# Editing a nanobody against a TfoX C-terminal domain-containing protein

Our target is a TfoX C-terminal domain-containing protein: MSQLTNLPNIGKILEKQLNTVGIKTIEDLKEIGSKEAWLKIREIDDSACYNRLCGLEGAIQNIRWFDLSDKDKKDLKDFYQFCK

Our binder starts as this nanobody: QVQLVESGGGLVQPGGSLRLSCVDSRSDLSSFEPNWYRQAPGKERELVAALLPSGLALYADSVKGRFTISRDNAKNTVYLQMRDLKPEDTAVYYCNLRNYRNPPYRPWGQGTQVTVSS

Computed backbone of the complex, before any changes:
Amino acid sequence: MSQLTNLPNIGKILEKQLNTVGIKTIEDLKEIGSKEAWLKIREIDDSACYNRLCGLEGAIQNIRWFDLSDKDKKDLKDFYQFCK
Amino acid sequence: QVQLVESGGGLVQPGGSLRLSCVDSRSDLSSFEPNWYRQAPGKERELVAALLPSGLALYADSVKGRFTISRDNAKNTVYLQMRDLKPEDTAVYYCNLRNYRNPPYRPWGQGTQVTVSS
Repeated sequence: MSQLTNLPNIGKILEKQLNTVGIKTIEDLKEIGSKEAWLKIREIDDSACYNRLCGLEGAIQNIRWFDLSDKDKKDLKDFYQFCK
Repeated sequence: QVQLVESGGGLVQPGGSLRLSCVDSRSDLSSFEPNWYRQAPGKERELVAALLPSGLALYADSVKGRFTISRDNAKNTVYLQMRDLKPEDTAVYYCNLRNYRNPPYRPWGQGTQVTVSS
């Protein structure tokens, strides 16, 4: 039984990518955080985009990525631009 | 009460060094993601260094190899060590401490001016 696909924004493909980089549970994802999880996924999938980063953060907060606050979206955008 | 206080700025010649400090006496610093931003006149505030919860440090391309972000949890202080400073590094520098696990937003401090000029 997968715990990650119980979270919003995380489907089977993203779950597999997270598992590949050593993130297997909700607790693992919350501990590492959306930013570092996204960096790890980008190392194995260079198509990781800003929306993927928002999806990971929304999953941690248990909301859809679209429902992230404007402050959180800006923080993630700053990080995305910083790393791209 | 307590807010972020940046210090350590000043006037320095190109090639020089400065160490900026940021203190916040309210929090266990180990639970925060310290960031340094800068804002040059007429420009938006930009992120220049970030320290992730794992301890991984990330830098803007324009400062890689020259700036080092660090923290001293005993002093509840975050540092930005700047070396080989260039005129384009001239800006007001701000620190920001973000608690990864959903704390209230911390307001920006007043910043510290760094001026690199002959």

The site is largely helical. At the outset, the binder's Glu33 and Arg98 form salt bridges with the target's Lys35 and Asp75, while its Leu47, Leu58 and Ala60 rest against the target's Phe82.

Numbering is sequential along each chain, and every edited residue is the binder's. All structures and outcomes here are computed, so real binding may differ.

## Trial 1: Tyr59 to Lys

We begin in CDR2, where Tyr59 grazes the target's Phe82. Relative to the starting design, the lysine variant is predicted to bind worse. It has no reliable pose, and so faint a contact hardly explains why. We keep tyrosine.

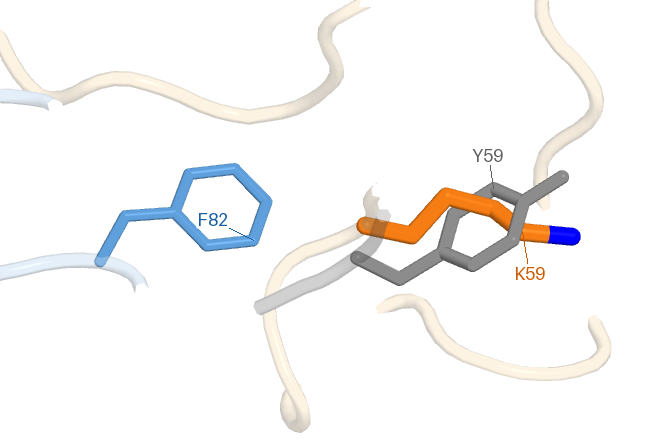
Tyr59 to Lys beside Phe82, with the old side chain gray, the new one orange and target residues blue. Throughout, dashed lines are the polar contacts of just the one model drawn; only those that persist from model to model count as bonds in the text.

## Trial 2: Arg101 to Gly

In CDR3, Arg101 just brushes the target's Lys30. The glycine variant is predicted to be the stronger binder and becomes our working design. Gly101 makes no steady contact, but the binder's Tyr37 now packs against the target's Asp78, and its Arg98 pairs with Asp72. Shedding a long, positive side chain may let the loop settle differently.

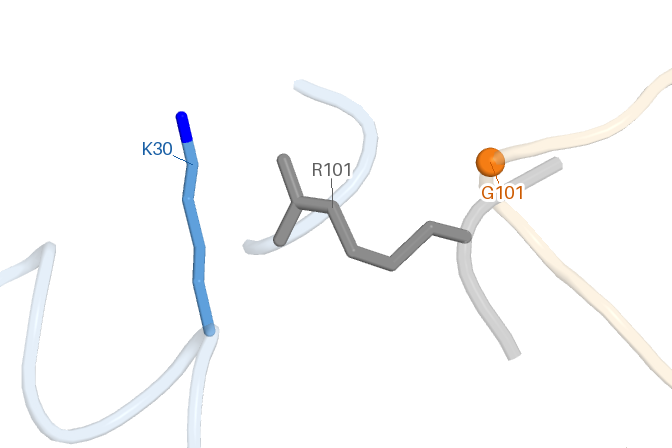
Arg101 to Gly, with the target's Lys30.

## Trial 3: Ser54 to Asn

Ser54, in CDR2, hydrogen-bonds to the target's Glu36. The computed effect of asparagine is strongly unfavorable for binding, with no dependable pose. Asparagine can also donate hydrogen bonds, but its amide may suit these surroundings poorly. Serine stays.

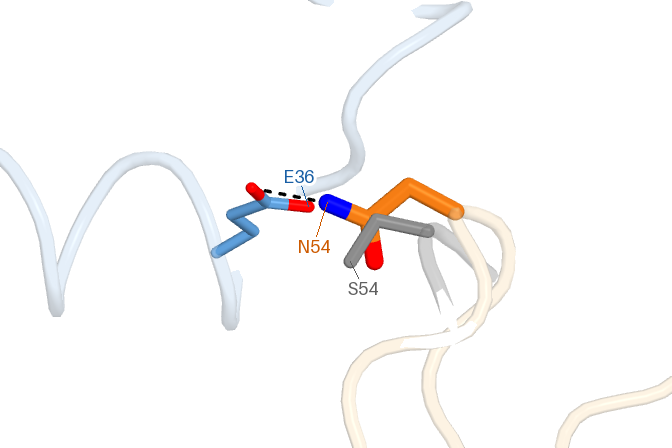
Ser54 to Asn, with the target's Glu36.

## Trial 4: Leu52 to Ile

Nearby in CDR2, Leu52 lies against the target's Lys35 and Glu36. With isoleucine, the binder is expected to grip far worse, and its placement becomes uncertain. Isoleucine is just as hydrophobic but branches closer to the backbone, so shape probably matters here. We keep leucine.

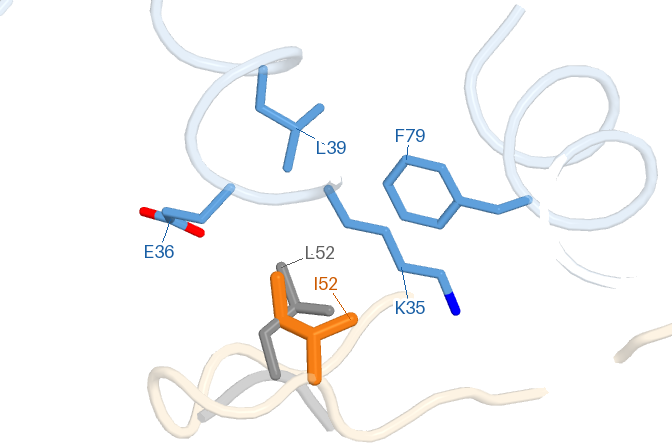
Leu52 to Ile, with the target's Lys35, Glu36, Leu39 and Phe79.

## Trial 5: Leu52 to Gly

Now we remove that same side chain from its place against Lys35 and Glu36. When you put glycine here, predicted affinity falls sharply, and no convincing pose emerges. Together with isoleucine, this suggests the position needs both leucine's volume and its shape, so Leu52 remains.

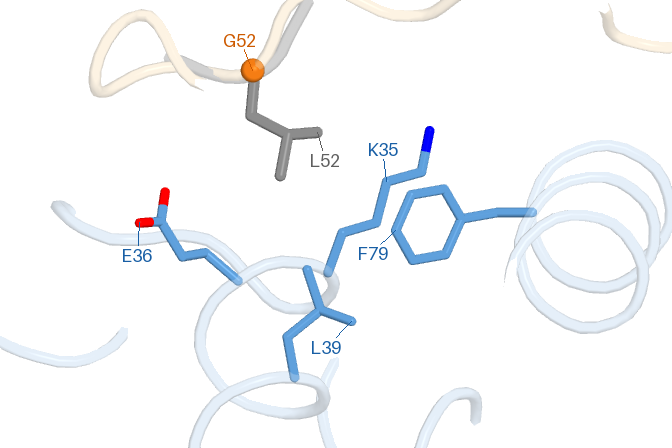
Leu52 to Gly, overlaid on the earlier pose, with the target's Lys35, Glu36, Leu39 and Phe79.

## Trial 6: Tyr59 to Phe

Back at Tyr59, on the fringe of the target's Phe82, we take away the hydroxyl. Following this edit, the binder is expected to bind about as tightly as the working design. Phe59 makes the same glancing contact. Recalling lysine, we can infer that the ring matters more than the hydroxyl, perhaps for the nanobody's own structure. Tyrosine stays.

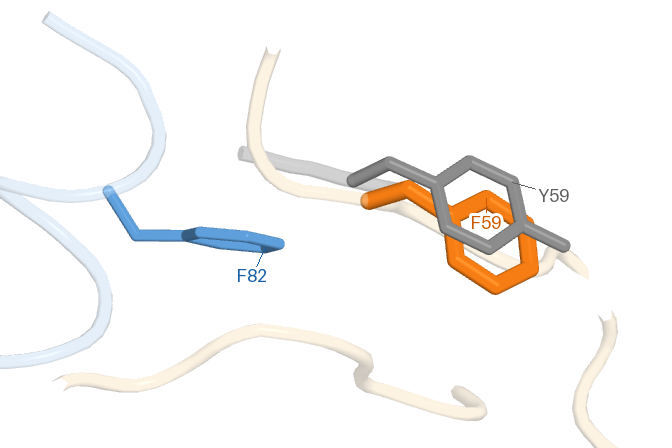
Tyr59 to Phe, with the target's Phe82.

## Trial 7: Glu33 to Asp

Glu33, in CDR1, forms a salt bridge with the target's Lys35. Relative to the working design, the aspartate variant is predicted to bind worse. Asp33 only skims the lysine: the charge is the same, but the shorter side chain apparently cannot deliver it. We keep glutamate.

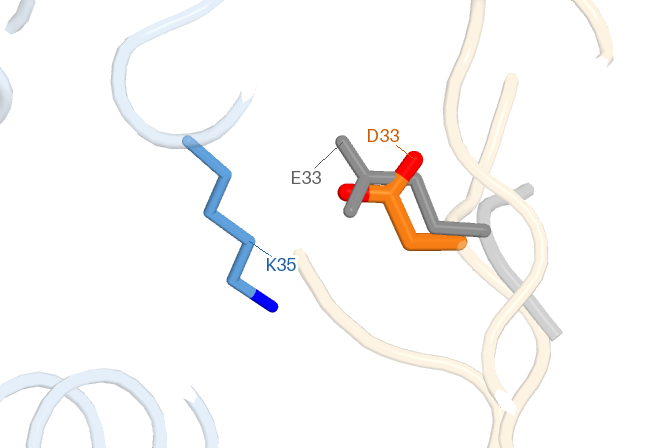
Glu33 to Asp, with the target's Lys35.

## Trial 8: Leu56 to Phe

Leu56, in CDR2, lightly touches the target's Glu36 and Leu39. The phenylalanine variant is predicted to be a much weaker binder, with no trustworthy pose. A light contact need not mean spare room, and a rigid ring may not fit. Leucine stays.

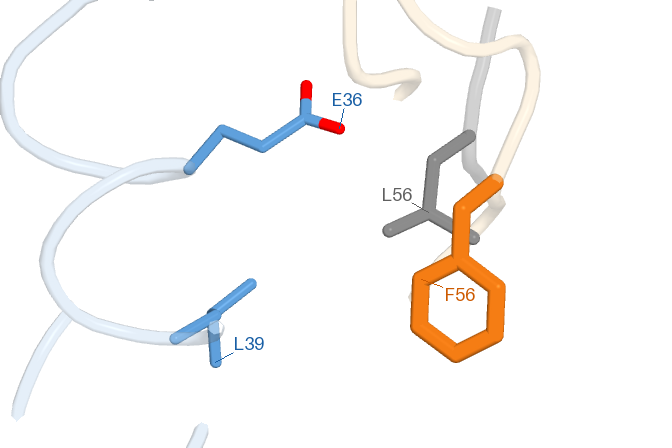
Leu56 to Phe, with the target's Glu36 and Leu39.

## Trial 9: Leu58 to Phe

Leu58, also in CDR2, nestles against the target's Phe79 and Phe82. The modelled effect of phenylalanine is strongly unfavorable, leaving the pose unresolved. Aromatic rings often pack well together, but leucine may already fill this space, and we retain it.

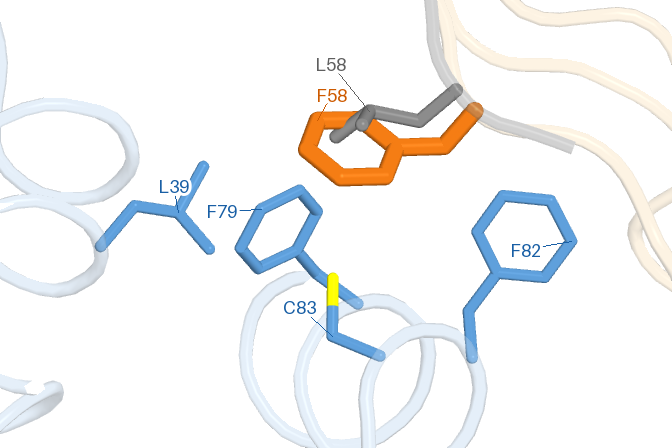
Leu58 to Phe, with the target's Leu39, Phe79, Phe82 and Cys83.

## Trial 10: Pro53 to Glu

Pro53 sits in CDR2, in slight contact with the target's Ile32. With glutamate, the binder is expected to grip far worse and finds no reliable placement. The edit both frees the backbone and brings negative charge toward the target's Glu31 and Glu36, and either could be responsible. We keep proline.

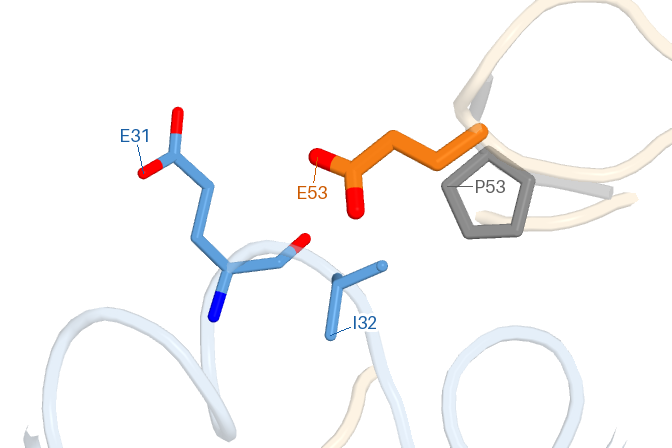
Pro53 to Glu, with the target's Glu31 and Ile32.

## Trial 11: Leu58 to Tyr

We return to Leu58, packed against the target's Phe79 and Phe82. When you put tyrosine here, predicted affinity drops steeply, and the pose is again uncertain. Since phenylalanine fares similarly, the ring's bulk is a likelier cause than the hydroxyl. Leucine remains.

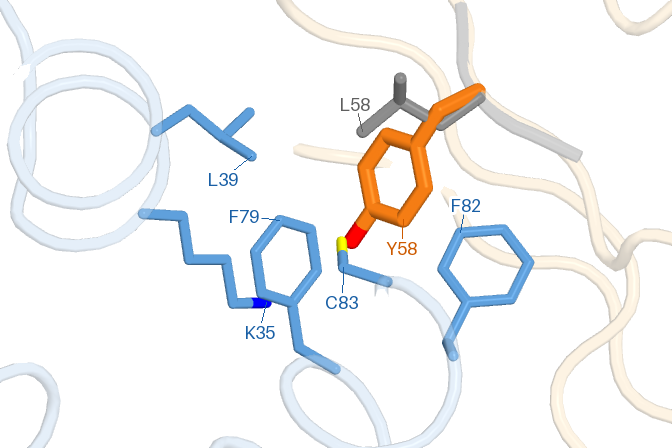
Leu58 to Tyr, overlaid on the earlier pose, with the target's Leu39, Phe79 and Phe82.

## Trial 12: Arg98 to Lys

Arg98, in CDR3, forms salt bridges with the target's Glu57, Asp72 and Asp75, and also packs against Asp75. Following the edit to lysine, the binder is predicted to bind far more tightly, giving us a new working design.

Of those partners, Lys98 keeps only Asp75, and it sits near the like charge of the target's Lys71. Its own contacts therefore don't explain the gain. However, the backbone of the binder's Gly101 now hydrogen-bonds to Asp72, so the slimmer lysine may let the loop seat better.

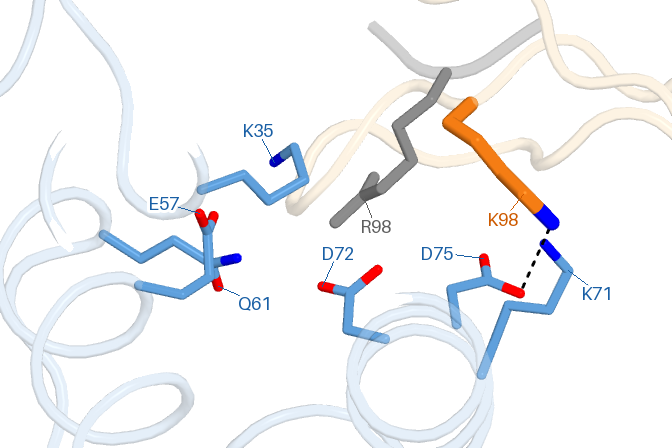
Arg98 to Lys, with the target's Glu57, Lys71, Asp72 and Asp75.

## Trial 13: Ser54 to Leu

This edit replaces Ser54, hydrogen-bonded to the target's Glu36, with a nonpolar residue. Relative to the working design, the leucine variant is expected to bind better, and we carry it forward. Leu54 packs against the target's Glu31 and Ile32, while the binder's Leu56 settles onto Glu36. Hydrophobic packing seems to repay the lost hydrogen bond, which the similarly sized but polar asparagine presumably cannot do.

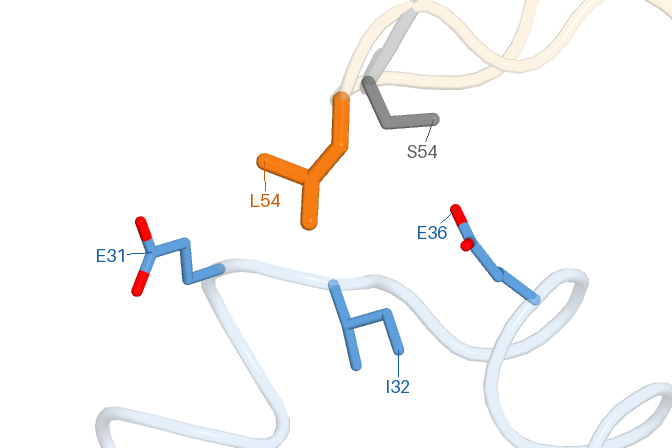
Ser54 to Leu, with the target's Glu31, Ile32 and Glu36.

## Trial 14: Lys98 to Arg

With Leu54 in place, we revisit Lys98, paired with the target's Asp75 and close to Lys71. The arginine variant is predicted to be the weaker binder. Arg98 keeps the packing and salt bridge with Asp75, so the contacts offer little explanation. Lysine leads in both backgrounds, perhaps through its smaller tip, and it stays.

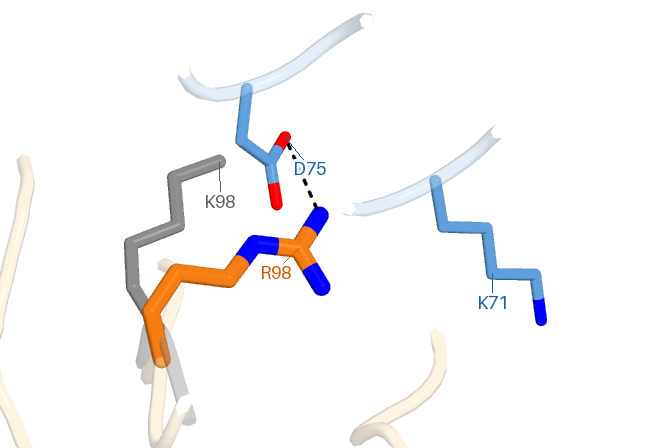
Lys98 to Arg, with the target's Lys71 and Asp75.

## Trial 15: Gly101 to Ser

Gly101 hydrogen-bonds through its backbone to the target's Asp72. The computed effect of serine is strongly unfavorable. Ser101 has no steady contact, and the interface shifts: the binder's Tyr100 gains hydrogen bonds to the target's Lys35 and Asp75, but its Tyr37 loses Asp78 and its Tyr105 loses a hydrogen bond to Ser69. Glycine beats both arginine and serine, suggesting a tight space or a backbone shape that disfavors side chains. We keep it.

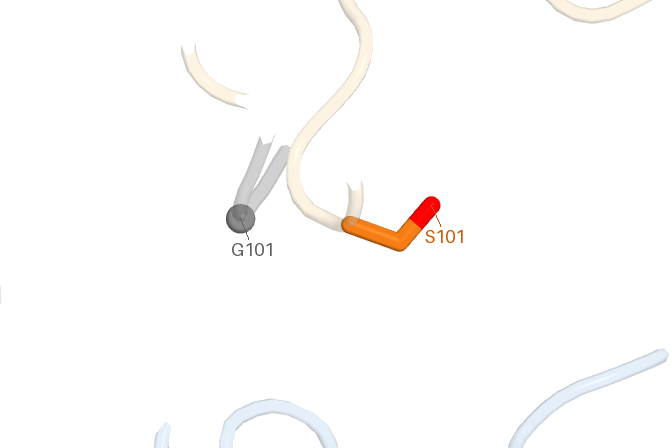
Gly101 to Ser, with the earlier binder overlaid on the new pose and no target residue near enough to draw.

## Trial 16: Leu56 to Tyr

Leu56 now packs against the target's Glu36. With tyrosine, the binder is expected to grip far worse, and no credible pose appears. As with phenylalanine, the ring is probably too bulky, so leucine stays.

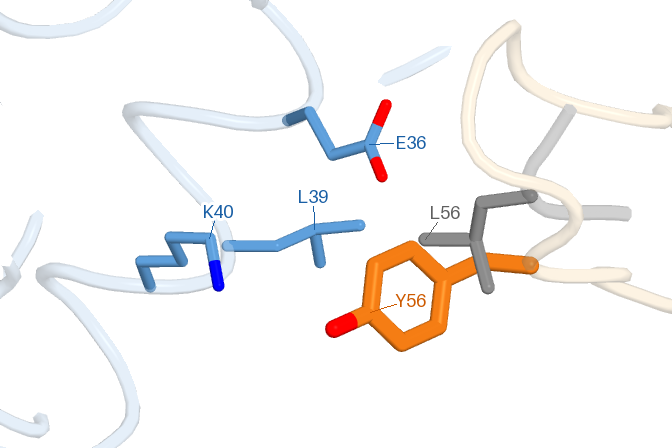
Leu56 to Tyr, with the target's Glu36, Leu39 and Lys40.

## What this target wants

The best design carries Arg101 to Gly, Arg98 to Lys and Ser54 to Leu: QVQLVESGGGLVQPGGSLRLSCVDSRSDLSSFEPNWYRQAPGKERELVAALLPLGLALYADSVKGRFTISRDNAKNTVYLQMRDLKPEDTAVYYCNLKNYGNPPYRPWGQGTQVTVSS

It has a confidently modelled interface and is predicted to bind far better than the starting nanobody.

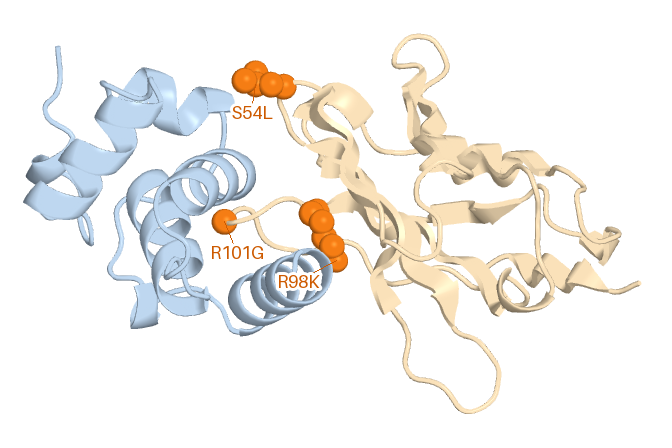
The final complex, with the target pale blue, the binder pale orange and the changed side chains as orange spheres.

The predictions favor leucines at binder positions 52, 54, 56 and 58, covering the target from Glu31 to Leu39 along with Phe79 and Phe82. The binder's Leu47, Ala50 and Ala60 add packing around Phe82.

For charge, they favor a full-length glutamate at 33 for the target's Lys35 and lysine at 98 for its Asp75, with glycine at 101 presenting its backbone to Asp72. The binder's Tyr37 meets Asp78, its Tyr100 lies among Lys35, Glu57 and Leu76, and its Tyr105 reaches Ser69, Lys71 and Asp72, though these tyrosines go untested.

They disfavor aromatic rings at 56 and 58, isoleucine or glycine at 52, glutamate at 53, asparagine at 54, lysine at 59 and either side chain tried at 101. Even edits that preserve charge or hydrophobicity can shift predicted binding, so attend closely to length and shape.